Designing an antibody Fv against a CsbD-like protein

This site posed the problem of gripping a surface that offered little to bury. It centred on a short, glycine-rich turn between two helices, lined with flexible side chains of both charges. A binder had to meet exposed backbone and mixed charge while competing with water for both.

The target was a CsbD-like domain-containing protein from Flavobacteriaceae: MGEKWQKKGNLICTFNQRILKLKIMNNDQLEGKWKQIKGSFKQKYGDLTDDDTTYTEGKFDELLGRLQEKTGRGKEELKREIDNW

The starting Fv, with its heavy chain (HC) and light chain (LC), was: VH: EVQLQESGPSLVKPSQTLSLTCSVTGDSITSYARSWIRKFPGNKLEYMGYINAGGGTGYHPSLKSRISITRDTSKNQYYLQLNSVTTEDTATYYCARFIFSYWGQGTSVTVSS VL: DIVLTQSPATLSVTPGDSVSLSCRASQSVGSSLHWYQQKSHESPRLLIKYASTLESGIPSRFSGSGSGTDFTLSINSVETEDFGMYFCQQDYSQLYTFGGGTKLEIK

Predicted complex (target, then binder):
Amino acid sequence: MGEKWQKKGNLICTFNQRILKLKIMNNDQLEGKWKQIKGSFKQKYGDLTDDDTTYTEGKFDELLGRLQEKTGRGKEELKREIDNW
Amino acid sequence: EVQLQESGPSLVKPSQTLSLTCSVTGDSITSYARSWIRKFPGNKLEYMGYINAGGGTGYHPSLKSRISITRDTSKNQYYLQLNSVTTEDTATYYCARFIFSYWGQGTSVTVSS
Amino acid sequence: DIVLTQSPATLSVTPGDSVSLSCRASQSVGSSLHWYQQKSHESPRLLIKYASTLESGIPSRFSGSGSGTDFTLSINSVETEDFGMYFCQQDYSQLYTFGGGTKLEIK
Repeated sequence: MGEKWQKKGNLICTFNQRILKLKIMNNDQLEGKWKQIKGSFKQKYGDLTDDDTTYTEGKFDELLGRLQEKTGRGKEELKREIDNW
Repeated sequence: EVQLQESGPSLVKPSQTLSLTCSVTGDSITSYARSWIRKFPGNKLEYMGYINAGGGTGYHPSLKSRISITRDTSKNQYYLQLNSVTTEDTATYYCARFIFSYWGQGTSVTVSS
Repeated sequence: DIVLTQSPATLSVTPGDSVSLSCRASQSVGSSLHWYQQKSHESPRLLIKYASTLESGIPSRFSGSGSGTDFTLSINSVETEDFGMYFCQQDYSQLYTFGGGTKLEIK
């Protein structure tokens, strides 16, 4: 009874996470998130410099381009990673 | 000033491993993601994968089971290995720096018995 | 996979003509769309980045426009050195893809 209930709760949580993963934040929302996480992001990708992670407000796509040059990741994948941080 | 140059065999037999080298001058391979791209007969270009500045890799899903991209930072070189080749892997292979502003000259590889 | 469809496959023109080459994406790539030229026996050469930004050293007769799914490369007054293949490429998704190309040839 308890394990069945917990597994059902885990399935609901997984489903909600799947729905949330399909929704991508816009650039303004991602820019706000970036301000909070850039230190941790730079730690994860230890080859990123301060210049790579610096941005002018409103020019978030230029930041993504610099991140792409170092990481090789697609712009969508970077946005999803930042969104899910 | 930044230059990339491919080297390796021009003929490989089916089922063997294709191994190519990209030699880089003018910058460090640890400063940018480095890519392998191929052009099939008929002018179709395919992005194969990358090795990033930190040494992490990403591969085209159709190649994932048989591709490997590695590097030797002391030689400023990075490498392509493609296992179990078939005649469909016949192509011109390019190494490139991301944003694809810098490309090697290309090396023609034929897979044939 | 994001499929990039280029049209026409071949475009035959006389030097001095102005032309437009189309690239259509199967889903939005925003402005993450780039244009390359490849002449016979040469490596691809970047012309336009991010849909509309002219790469340094590229003649101003080249221009790019569009966003989302529909993109255009324009050449104002084609010169003899412009004949060759033209490819679009997207880096919006990690599965970077190229279009099938447009061959620009002399009429």

Residues are numbered sequentially along each chain, not by an antibody scheme. All structures and outcomes here came from computational predictions of the interface, not from measurements.

Initially, the HC loops lay mainly along target E69 to G72, while LC CDR3 followed the G72 to G74 turn into the helix carrying K75, E76 and E77. Residues without an HC or LC label belong to the target. Each variant was built on and compared with the reference, the best design up to that point.

1. Y to F at LC position 92, in CDR3, left predicted affinity essentially unchanged. Both rings lay against E76, and the backbone hydrogen bonds to K75 and E76 persisted, although LC S32 lost its bond to K75. The hydroxyl appeared dispensable here, but the starting design remained the reference.

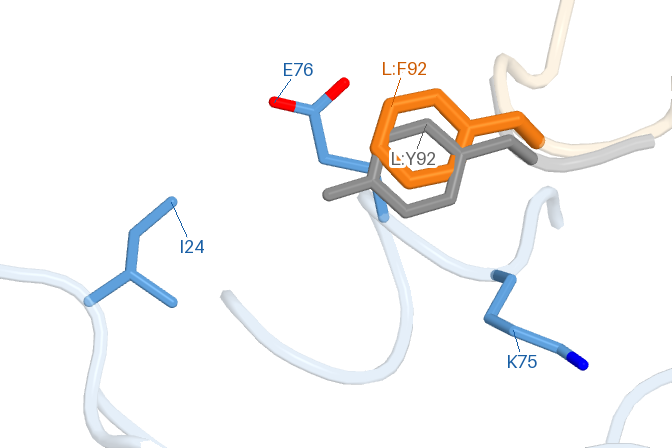
Y to F at LC position 92 beside target K75 and E76, with the old side chain gray, the new one orange and target residues blue. These views use one predicted model apiece and draw its polar contacts as dashes; the discussion ignores those that don't recur across predictions.

2. G to N at HC position 54, with Y to P at LC position 96, made no real difference to predicted affinity. HC N54 traded a backbone bond to D47 for a bond to the K44 backbone and contact with Y45. Proline gave up the tyrosine's hydrogen bonds to the backbone of G72, R73 and G74. Gains may have offset losses, and neither change was kept.

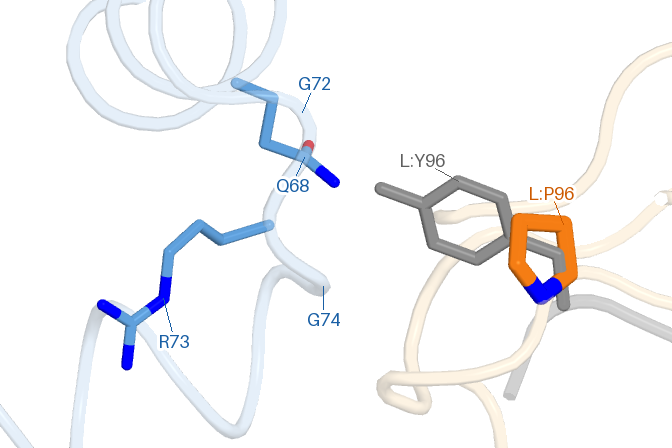
Y to P at LC position 96, with target Q68, G72, R73 and G74.

3. With S to D at LC position 93, the Fv was far less likely to bind, by the model. Serine had only grazed G74, E76 and E77, and the aspartate variant could not be placed reliably on the target. Repulsion from those glutamates was a plausible cause.

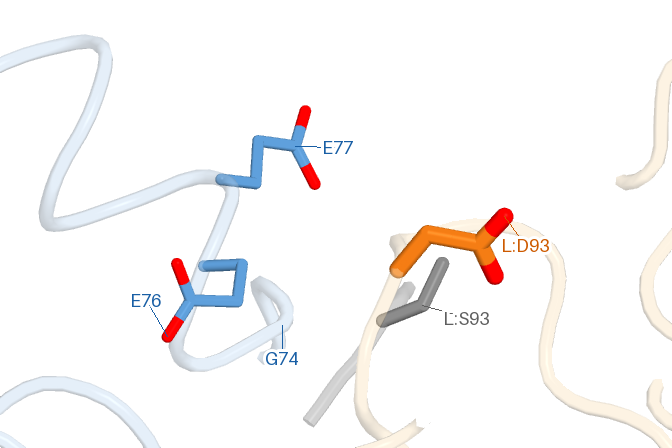
S to D at LC position 93, near target G74, E76 and E77.

4. A to T at HC position 53, in CDR2, gave higher predicted affinity. Threonine preserved alanine's backbone pairing and contact with K70, and added hydrogen bonds to the backbones of Y45 and K70. A small hydroxyl-bearing side chain seemed well suited to bridging these neighbouring helix ends. This variant became the reference.

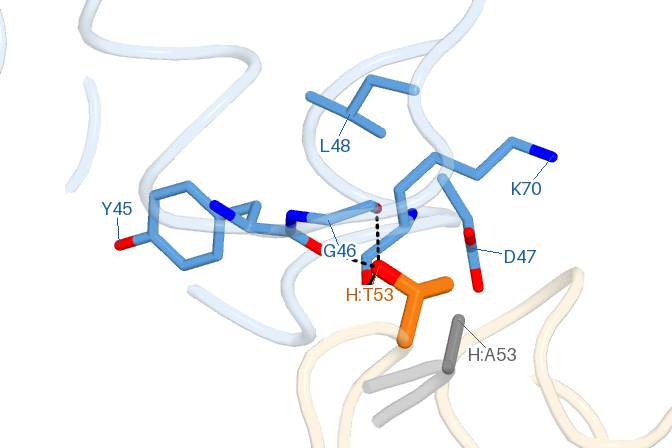
A to T at HC position 53, with target Y45 to L48 and K70.

5. Predicted affinity held about level after Y to R at HC position 32, in CDR1. Arginine still rested on E69 and now formed a salt bridge with it, but it also brought positive charge near K70, and HC S31 lost its backbone bond to that lysine. These effects probably cancelled, and tyrosine stayed.

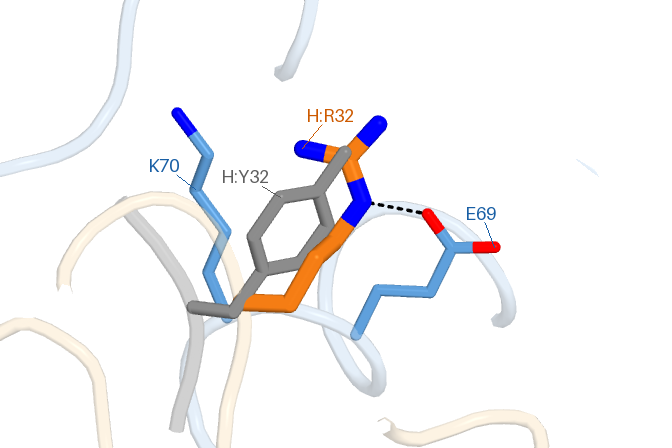
Y to R at HC position 32, beside target E69 and K70.

6. S to F at LC position 93 made binding more likely, by the model. Serine's hydrogen bond to E77 in the reference gave way to a ring lying against E76. Elsewhere, HC F100 and LC K49 reached E69, and LC Y50 bonded to K75. An uncharged ring could cover the glutamate's carbon chain without repelling it, though those distant gains may also have helped. The change was carried forward.

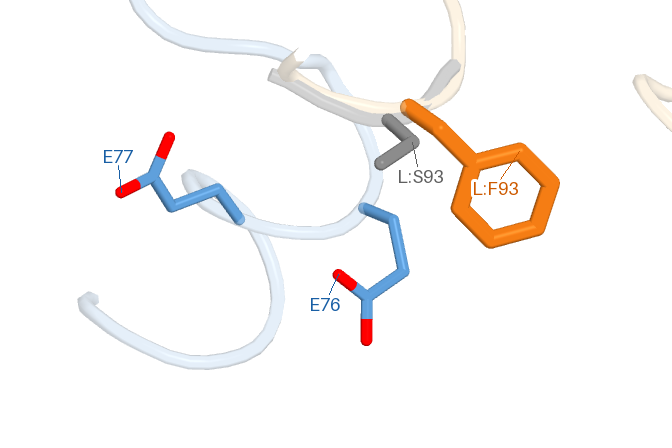
S to F at LC position 93, next to target E76 and E77.

7. N to D at HC position 52 lowered predicted affinity. Aspartate gained a salt bridge with R73 but lost asparagine's hydrogen bond to the T71 backbone, while LC Y50 let go of K75. An amide can donate to a backbone carbonyl and a carboxylate cannot, which may have mattered more than the new ion pair.

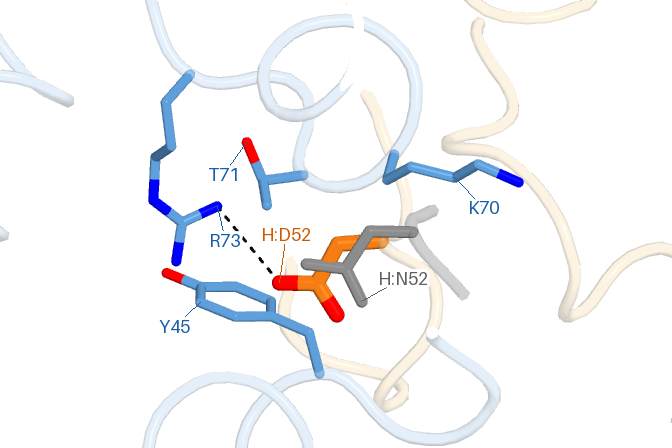
N to D at HC position 52, with target Y45, K70, T71 and R73.

8. N to T at HC position 52 left the Fv much less likely to bind, by the model. No trustworthy arrangement of the complex emerged, so contacts could not explain the drop. The shorter, branched threonine may have been unable to reproduce the bond to T71. Asparagine was retained.

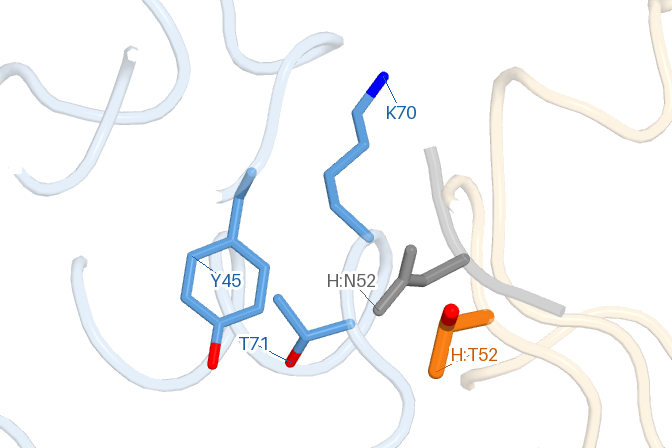
N to T at HC position 52, with target Y45, K70 and T71.

9. Higher predicted affinity followed Q to D at LC position 94. Glutamine had simply leaned on E77, whereas aspartate also formed a salt bridge with R73, a hydrogen bond to the G74 backbone and a backbone bond to E77. LC Y92 gained a bond to E76, though LC K49 and LC Y50 lost theirs to E69 and K75. The fit to the turn apparently outweighed the like charge of E77, and this became the reference.

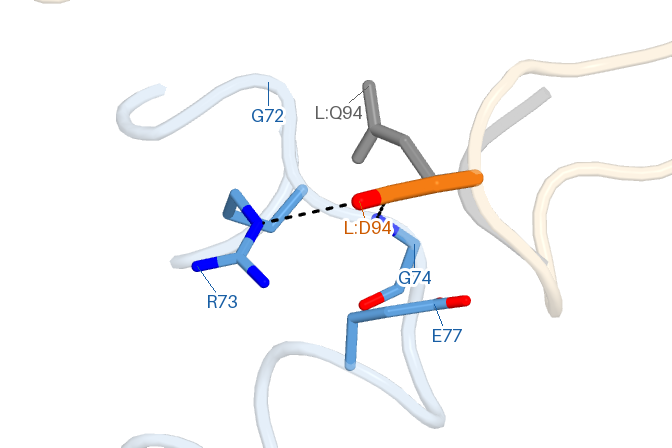
Q to D at LC position 94, with target G72 to G74 and E77.

10. D to T at LC position 91, together with Y to L at LC position 96, raised predicted affinity. Threonine kept the backbone bonds to Q68 and K75. Leucine surrendered tyrosine's bonds to the turn and only brushed G74, while LC D94 settled against R73. Removing a charge from the interface or relieving crowding might have helped, but neither change could be credited alone. Both entered the reference.

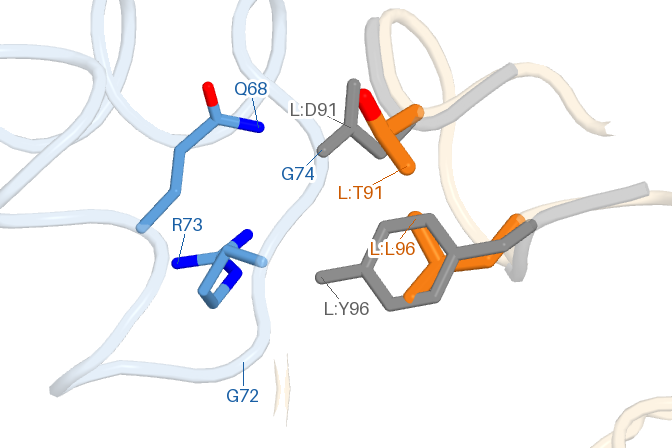
D to T at LC position 91 and Y to L at LC position 96, with target Q68 and G72 to G74.

11. After A to H at HC position 33, predicted affinity was far lower. Histidine kept alanine's backbone pairing with E69, added a bond to that residue's backbone and pressed against E69 and G72. These extra contacts did not explain the loss, although fitting a bulky polar ring so near the target backbone may have been costly.

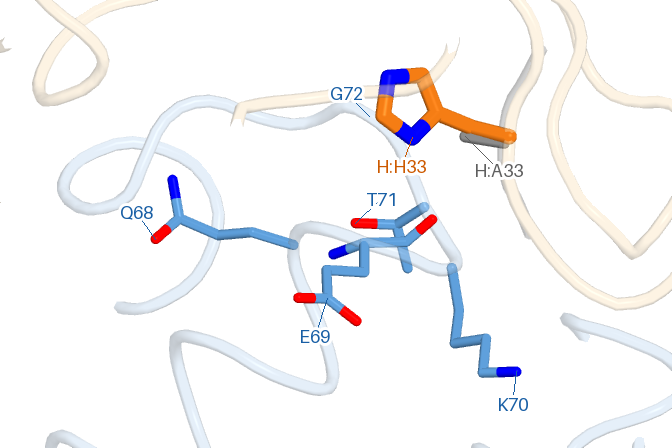
A to H at HC position 33, along target Q68 to G72.

12. S to L at HC position 31 had no clear effect on predicted affinity. Either residue bonded to K70 through its own backbone, which probably made the side chain unimportant. The reference stood.

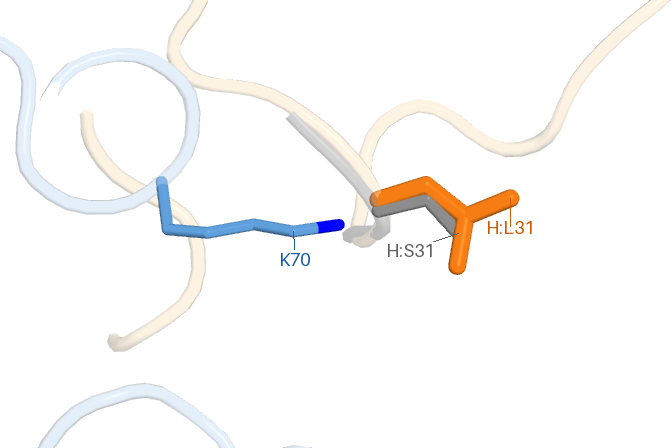
S to L at HC position 31, beside target K70.

13. Y to E at HC position 50, combined with F to I at HC position 98, sharply reduced predicted affinity. Glutamate still touched G72, but isoleucine scarcely reached Q68 and E69, where the CDR3 phenylalanine had rested. HC N52 also lost its bond to T71. Lost aromatic surface and a poorly paired charge were both plausible causes, and their shares could not be separated.

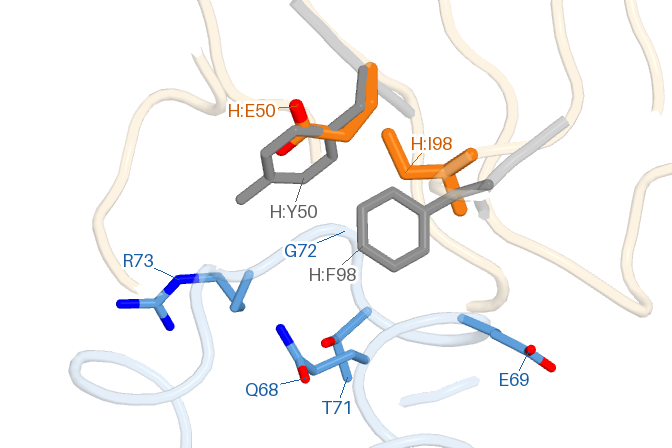
Y to E at HC position 50 and F to I at HC position 98, with target Q68, E69 and T71 to R73.

14. T to R at HC position 53 made the Fv less likely to bind, by the model. Arginine touched G46 and bonded to its backbone, but threonine's links to Y45 and K70 vanished, including the backbone pairing that even alanine had made. The long side chain seemed unable to sit as closely.

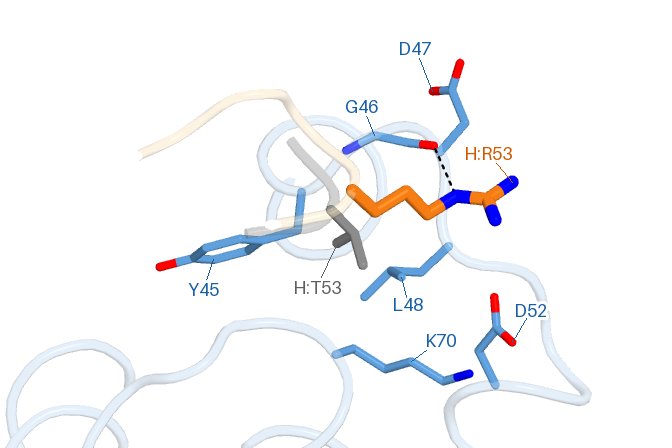
T to R at HC position 53, with target Y45 to L48, D52 and K70.

15. Predicted affinity fell with Y to L at HC position 50. Leucine still met G72, yet HC N52 again lost its bond to T71. Since this happened in both variants lacking the tyrosine, its flat ring may have supported the neighbouring asparagine as well as covering the glycine.

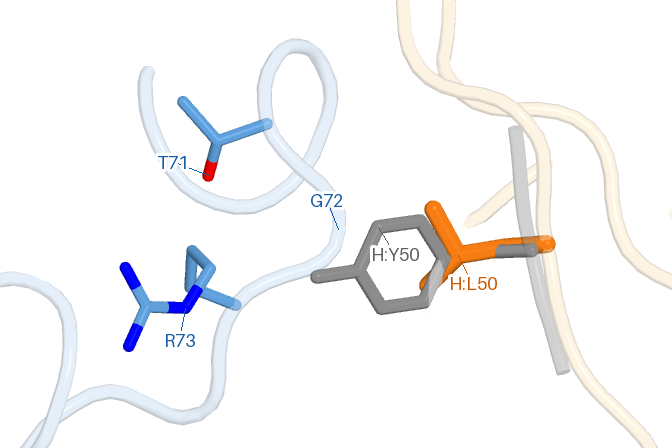
Y to L at HC position 50, against target T71, G72 and R73.

16. D to Q at LC position 94 left predicted affinity about where it was. Glutamine lost the R73 salt bridge, but bonded to the G74 backbone and removed the like charge beside E77, while LC K49 regained E69. Aspartate's earlier advantage therefore seemed to depend on its surroundings, which had since changed. The reference was kept.

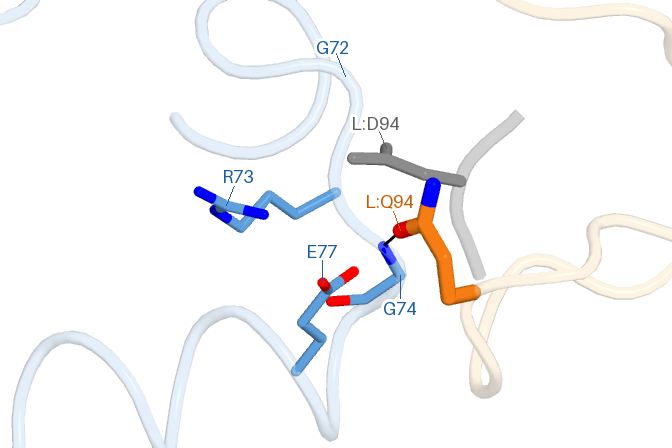
D to Q at LC position 94, with target G72 to G74 and E77.

The best design was variant 10, carrying HC T53 and LC T91, F93, D94 and L96. Its interface was modelled with confidence, and its predicted affinity was far higher than at the start.

Its sequence was: VH: EVQLQESGPSLVKPSQTLSLTCSVTGDSITSYARSWIRKFPGNKLEYMGYINTGGGTGYHPSLKSRISITRDTSKNQYYLQLNSVTTEDTATYYCARFIFSYWGQGTSVTVSS VL: DIVLTQSPATLSVTPGDSVSLSCRASQSVGSSLHWYQQKSHESPRLLIKYASTLESGIPSRFSGSGSGTDFTLSINSVETEDFGMYFCQQTYFDLLTFGGGTKLEIK

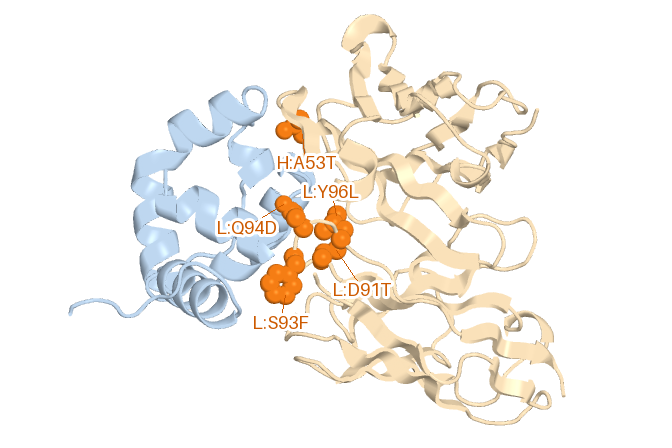
The whole final complex, with the target pale blue, the binder pale orange and side chains that differ from the start as orange spheres.

Overall, the predictions favored a binder that followed this target's backbone closely. On the HC, that meant a small residue at position 33 pairing with E69, asparagine at 52 bonding to T71, and threonine at 53 bridging Y45 and K70. Tyrosine was preferred at HC position 50 over G72, and possibly phenylalanine at 98 over Q68 and E69.

On the LC, positions 91 and 92 held Q68, K75 and E76 through backbone bonds. The predictions favored an uncharged ring at 93 against E76, and aspartate or, in the final setting, glutamine at 94 bonding to G74. Threonine at 91 and leucine at 96 were supported only as a pair.

The model disfavored negative charge at LC position 93, long or bulky residues at HC positions 33 and 53, and both replacements of HC N52. On this surface of mixed charge, a new salt bridge did not reliably raise predicted affinity, particularly when it cost a hydrogen bond to the target's backbone.